User: The target is a DUF2513 domain-containing protein from Adlercreutzia.

Target sequence: MRRDMDLVRRILKDMAEAGGPLKASAFVTEGTTFEEVCYHFRIMDEAGLIKATVTYAGDAPYFAVASELTWEGNDFLATVESDTIWQKVKSRVAKATGDASFSVFKAVAVKMTEAAVMAGL

Starting binder sequence: QPVIVLPKPPIPVSAKHLIENLRKIAAIPGLRVRLDMSALDDLSPSERREVLRVYERLQRAQQ

Reply: All structures and binding effects here are model predictions, so experiments might show something different.

User: The first edit is Pro2Arg, at a binder loop proline resting against target Pro21. Is predicted binding better, worse or the same?

Reply: Worse. Arg2 still lies against target Pro21, so the contacts alone don't explain the drop. A compact, rigid ring may suit this nonpolar spot better than a flexible, charged chain. The starting design remains the current lead.

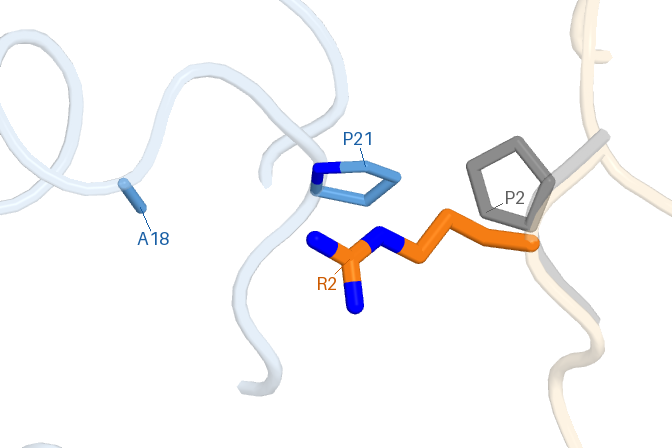
Pro2Arg near target Ala18 and Pro21, with the old side chain gray, the new one orange and target residues blue. The close-ups each come from a single predicted structure, whose polar contacts are dashed; the text counts only contacts that most of the models share.

User: Next is Pro2Lys + Val5Ile + Leu6Ala + Leu18Lys. Pro2 meets target Pro21 and Leu6 packs against target Tyr62 and Phe63, while Val5 grazes Phe63 and Leu18 grazes Tyr62. What's the computed verdict?

Reply: Strongly unfavorable: much weaker predicted binding, with no reliable placement of the binder. Trimming Leu6 and putting lysines beside nonpolar rings could both hurt, but the blame can't be assigned to one edit. None is kept.

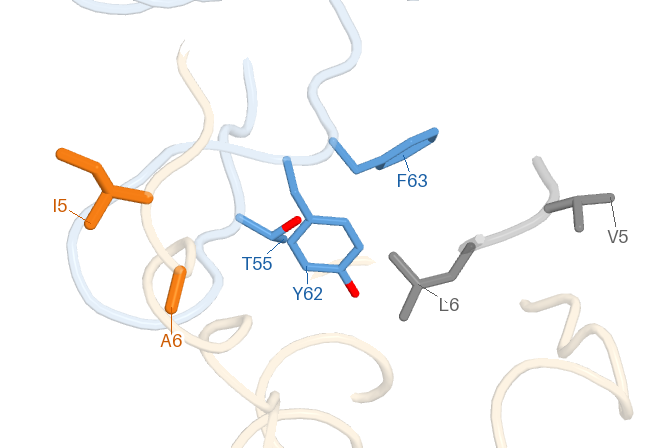
Leu6Ala and Val5Ile, overlaid on the earlier pose, near target Thr55, Tyr62 and Phe63.

User: His17, in the binder's first helix, hydrogen-bonds to the backbone of target Tyr56. What does His17Tyr do to the modelled strength of the complex?

Reply: It weakens it. Tyr17 keeps that bond, but binder Asn21 trades its own bond to Tyr56 for one to target Thr55. Binder Pro7 leaves target Phe63 and Val13 leaves target Ala57, despite new packing elsewhere. The larger ring probably nudges its neighbors out of place, and His17 stays.

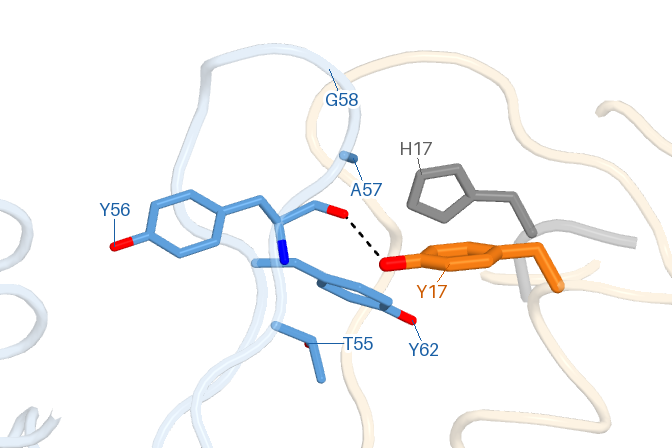
His17Tyr beside target Thr55, Tyr56, Ala57 and Tyr62.

User: Leu6, on the binder's strand, packs against target Tyr62 and Phe63. Comment on whether Leu6Phe is expected to favor or disfavor binding.

Reply: It does neither. Phe6 touches both rings and also reaches target Thr55, while binder Ile4 picks up target Lys23 and Ile28 picks up target Val65. There seems to be room for an aromatic ring, but extra contact brings no clear benefit. Leu6 is retained.

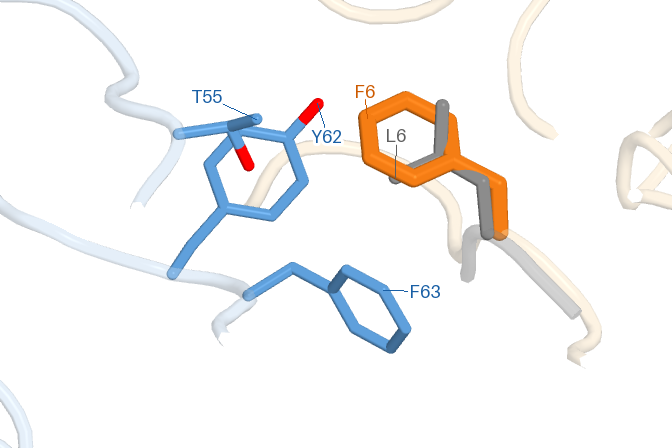
Leu6Phe with target Thr55, Tyr62 and Phe63.

User: Pro7, in the following loop, also leans on target Tyr62 and Phe63. True or false: Pro7Gly strengthens predicted binding.

Reply: False; it gets much weaker. Gly7 makes a backbone hydrogen bond to Tyr62, but the ring's packing is gone. Some contacts appear elsewhere, yet binder Pro2 loses target Pro21, Leu6 loses Phe63, and Asn21 loses its bond to target Tyr56. Glycine likely loosens the loop while offering no side chain in compensation. The edit is dropped.

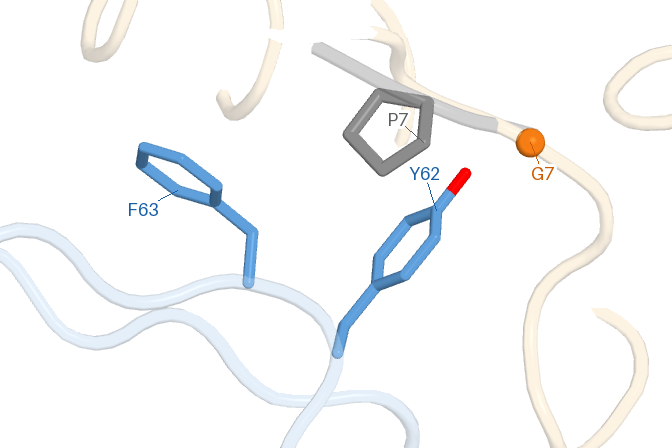
Pro7Gly next to target Tyr62 and Phe63.

User: Binder Val13 sits in the loop, against target Ala57. Is Val13Ile predicted to bind better, worse or the same?

Reply: Better. Ile13 meets the same alanine, so no new partner explains the gain. Its extra carbon may fill the space more snugly while preserving valine's branched, nonpolar character. This variant becomes the current lead.

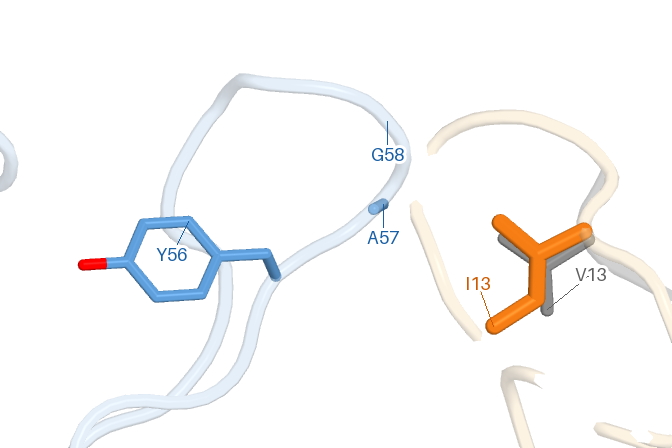
Val13Ile near target Tyr56, Ala57 and Gly58.

User: What's the computed verdict on Pro10Ile, at a binder loop proline nestled against target Ala57 and Tyr62?

Reply: Unfavorable: weaker predicted binding. Ile10 only brushes target Ala57, Ala60 and Tyr62. Being hydrophobic is apparently not enough, and proline's ring probably both shapes the loop and fits against the tyrosine. Pro10 stays.

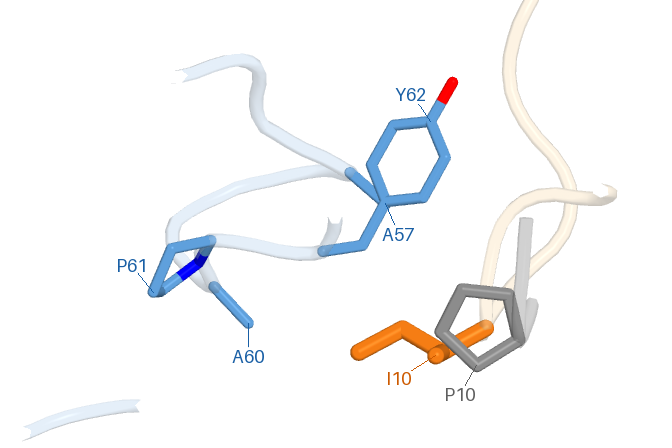
Pro10Ile among target Ala57, Ala60, Pro61 and Tyr62.

User: In the current lead, Pro7 packs against target Tyr62 and Phe63, and its backbone hydrogen-bonds to Tyr62. What does Pro7Asp do to the modelled strength of the complex?

Reply: It strengthens it. Asp7 forms a salt bridge with target Lys23, which also gains packing from binder Ile4 and a hydrogen bond from the Val5 backbone. Binder Pro10 reaches target Phe34, while Leu6 and Pro9 leave Tyr62 and Ile11 leaves target Ala57. Unlike glycine, aspartate seems to repay the loss of the ring with a new, charged anchor. It joins Ile13 in the current lead.

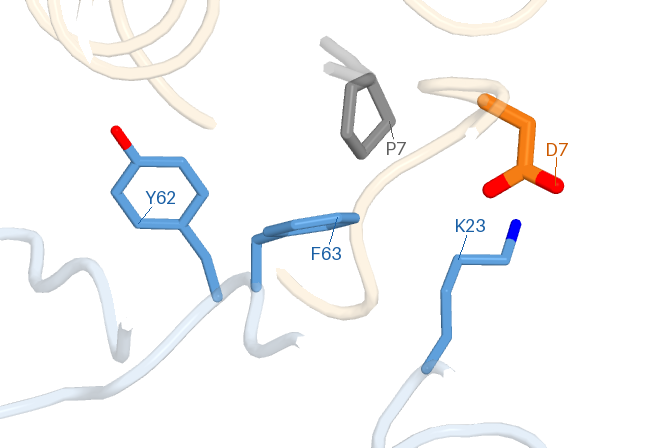
Pro7Asp with target Lys23, Tyr62 and Phe63.

User: Pro2 touches target Pro21, Ile11 and Ile13 now pack against target Tyr62, and Arg60 in the binder's third helix has no steady partner. Comment on whether Pro2Asn + Ile11Glu + Ile13Pro + Arg60Lys is expected to favor binding.

Reply: It strongly disfavors it, and the predictions no longer settle on a bound arrangement. Replacing both isoleucines plausibly strips the nonpolar cover from Tyr62, though the Pro2 edit could contribute too. The whole set is discarded.

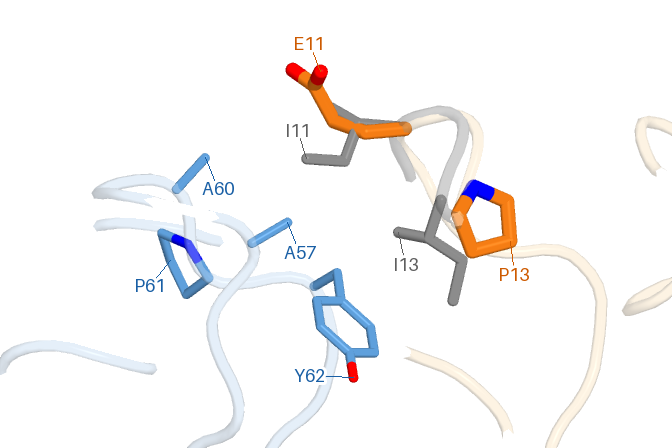
Ile11Glu and Ile13Pro, overlaid on the earlier pose, near target Ala57, Ala60, Pro61 and Tyr62.

User: Binder Val5 hydrogen-bonds to target Lys23 through its backbone. True or false: Val5Ile alone strengthens predicted binding.

Reply: False; it is essentially unchanged. Ile5 makes the same bond, as one might expect when the contact uses the main chain and both residues suit a strand. The current lead keeps Val5.

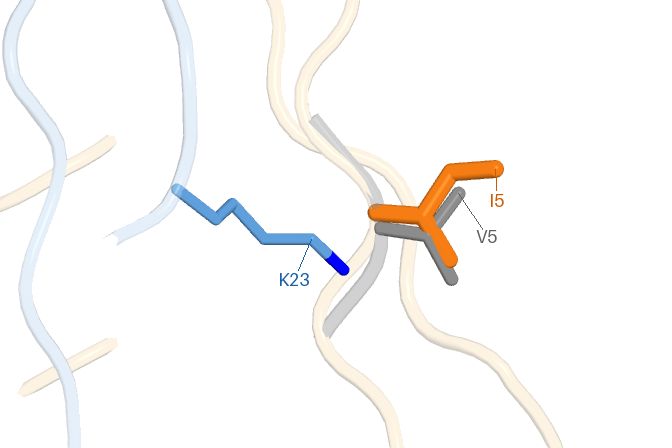
Val5Ile beside target Lys23.

User: Leu31, in a binder loop, rests on target Pro21. Is Leu31Met predicted to bind better, worse or the same?

Reply: About the same. Met31 also rests on Pro21, suggesting that either medium-sized nonpolar side chain can cover this spot. Leu31 remains.

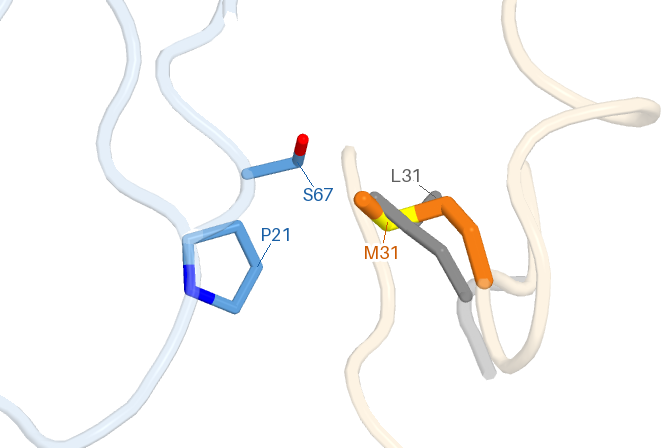
Leu31Met near target Pro21 and Ser67.

User: What's the computed verdict on Arg53Ala? This arginine, in the binder's third helix, makes no lasting contact with the target.

Reply: Indifferent: no real change in predicted binding. Ala53 makes no lasting contact either, and alanine suits a helix, so little seems to be disturbed. The edit is not carried forward.

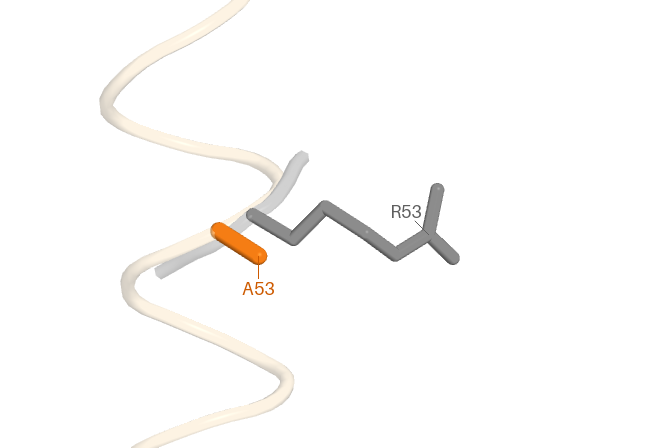
Arg53Ala, with no target residue close enough to be drawn.

User: Now comes Asp7Pro + Ile13Val + Leu58Ile + Ala61Glu. Asp7 pairs with target Lys23 and Ile13 packs against target Tyr62, while Leu58 and Ala61, in the third helix, have no steady target contact. What happens to the modelled strength of the complex?

Reply: It weakens. Pro7 returns to target Tyr62 and Phe63, and Val13 to target Ala57, with several other starting contacts restored. The salt bridge disappears, along with the hold of binder Ile4 and Val5 on Lys23. Undoing two earlier gains is the likely cause, although the helix edits, still out of contact, aren't tested separately. The current lead stands.

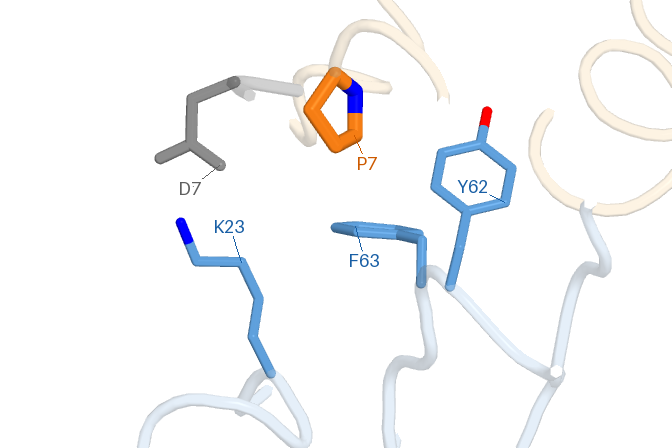
Asp7Pro with target Lys23, Tyr62 and Phe63.

User: Binder Leu6 currently packs against only target Phe63. Comment on whether Leu6Gln is expected to favor or disfavor binding.

Reply: It does neither. Gln6 just skims Phe63, and binder Ile25 slips off target Thr53, without a clear penalty. Together with the phenylalanine result, this suggests that position 6 is fairly tolerant. Leu6 is kept.

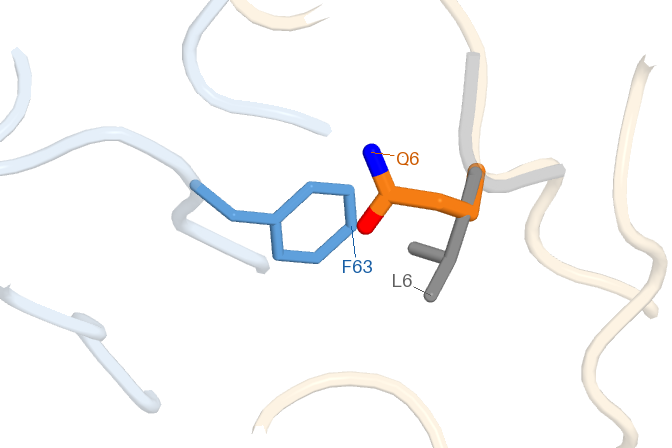
Leu6Gln beside target Phe63.

User: On the target, Pro21 is touched by binder Pro2, Phe63 by Leu6, Tyr62 by Ile13, and both Thr53 and Phe63 by Ile25. True or false: Pro2His + Leu6Phe + Ile13Met + Ile25Thr strengthens predicted binding.

Reply: False; it gets far weaker, and no dependable bound position emerges. Leu6Phe was neutral by itself in an earlier design, which points tentatively to the others. Losing the proline, unbranching residue 13 or making residue 25 smaller and polar could each matter. All are dropped.

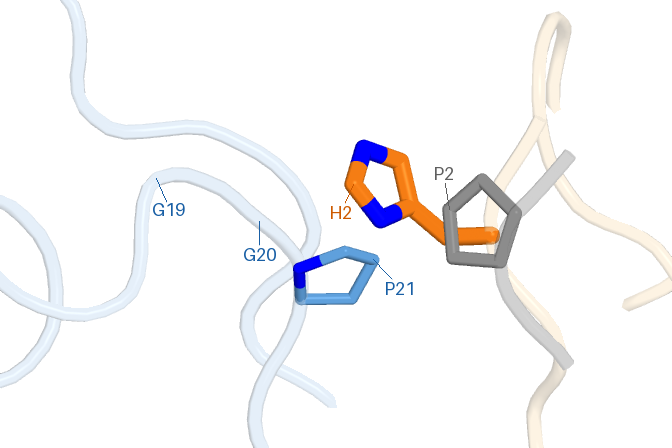
Pro2His near target Gly19, Gly20 and Pro21.

User: Binder Ile11 lies against target Tyr62. Is Ile11Leu predicted to bind better, worse or the same?

Reply: Much worse. Leu11 has no steady contact with the target. Binder His17 also loses its packing and backbone bond with Tyr62, and Asn21 leaves target Phe63. Binder Leu6 and Pro9 return to Tyr62 and Asn21 bonds to target Tyr56 again, so the interface seems to shift. Isoleucine's branch close to the backbone may help set the loop's shape, and Ile11 stays.

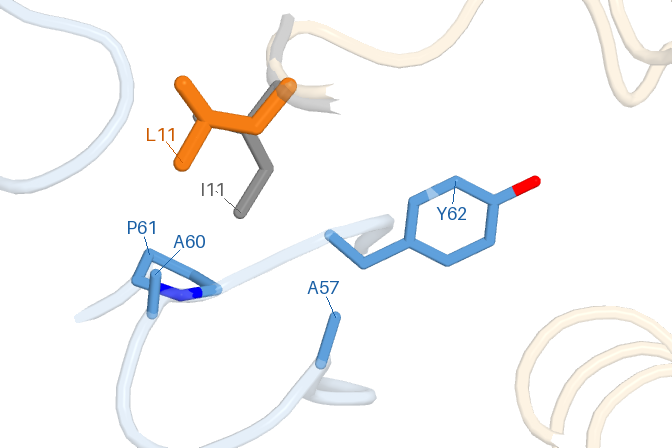
Ile11Leu among target Ala57, Ala60, Pro61 and Tyr62.

User: Asn21, in the binder's first helix, hydrogen-bonds to target Thr55 and packs against Thr55, Tyr62 and Phe63. What's the computed verdict on Asn21Met?

Reply: Unfavorable: weaker predicted binding. Met21 touches the same residues but lacks the hydrogen bond. It probably puts more bulk between the helix and the target without a polar interaction to offset it. The edit is set aside.

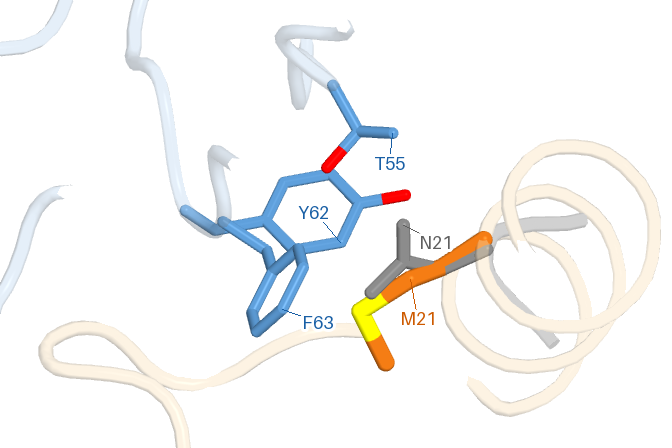
Asn21Met with target Thr55, Tyr62 and Phe63.

User: In that helix, Asn21 has the contacts just described, Leu22 has no steady partner, Lys24 grazes target Thr53 and Thr55, and Ile25 packs against target Thr53 and Phe63. What does Asn21Gly + Leu22Phe + Lys24Thr + Ile25Met do to the modelled strength of the complex?

Reply: It strengthens it. The Gly21 backbone hydrogen-bonds to target Tyr62, Phe22 brushes Phe63, Thr24 packs against Thr55, and Met25 spreads across target Thr53, Phe63, Ala64 and Val65. Binder Pro9 and Leu18 gain contact with Phe63, while Ile4 leaves it and Ile11 leaves Tyr62. Glycine may let the helix settle closer as methionine reaches along the target's strand, but no edit can be credited individually. The set is carried forward.

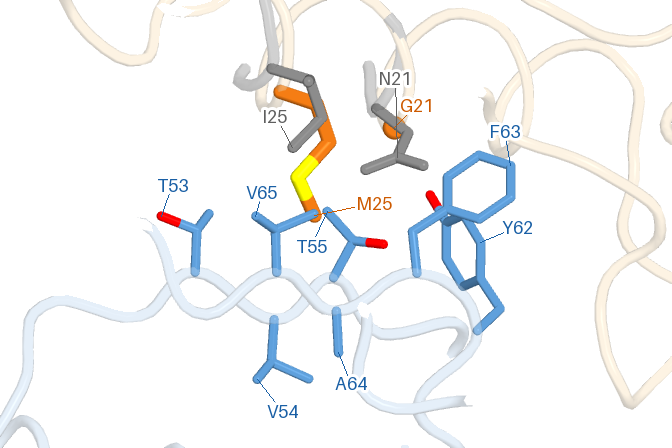
Ile25Met and Asn21Gly against target Thr53, Thr55, Tyr62, Phe63, Ala64 and Val65.

User: Which design is best overall?

Reply: The one carrying Pro7Asp + Val13Ile + Asn21Gly + Leu22Phe + Lys24Thr + Ile25Met. It is predicted to bind far better than the start, with a confidently modelled interface.

Its sequence is: QPVIVLDKPPIPISAKHLIEGFRTMAAIPGLRVRLDMSALDDLSPSERREVLRVYERLQRAQQ

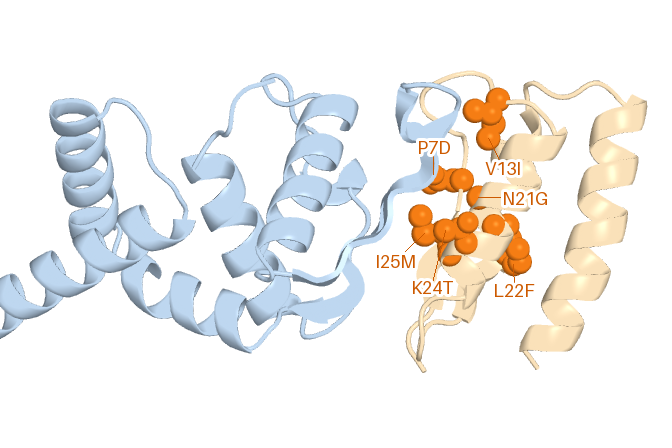
The final complex, with the target pale blue, the binder pale orange and side chains that differ from the start as orange spheres.

User: What does this target want from a binder?

Reply: The predictions favor close, largely nonpolar cover over target Tyr62 and Phe63. Binder Pro10, Ile13 and His17 surround the tyrosine, while Leu6, Pro9, Leu18 and Met25 meet the phenylalanine. In the first helix, they favor glycine at 21, phenylalanine at 22, threonine at 24 and methionine at 25, though only as a tested group.

Target Lys23 is best served by an acidic side chain at binder position 7, supported by Ile4 and the backbone of residue 5. Target Pro21 suits nonpolar neighbors, with proline at binder position 2 and leucine or methionine at 31. Binder positions 5, 6 and 53 tolerate the single edits tried.

The predictions argue against arginine at binder position 2, and every combination replacing that proline also fares badly. They likewise disfavor glycine at 7, isoleucine at 10, and larger side chains such as tyrosine at 17 or methionine at 21. Even leucine for Ile11 is costly in the design where it is tried, so shape in this loop appears to matter as much as hydrophobicity.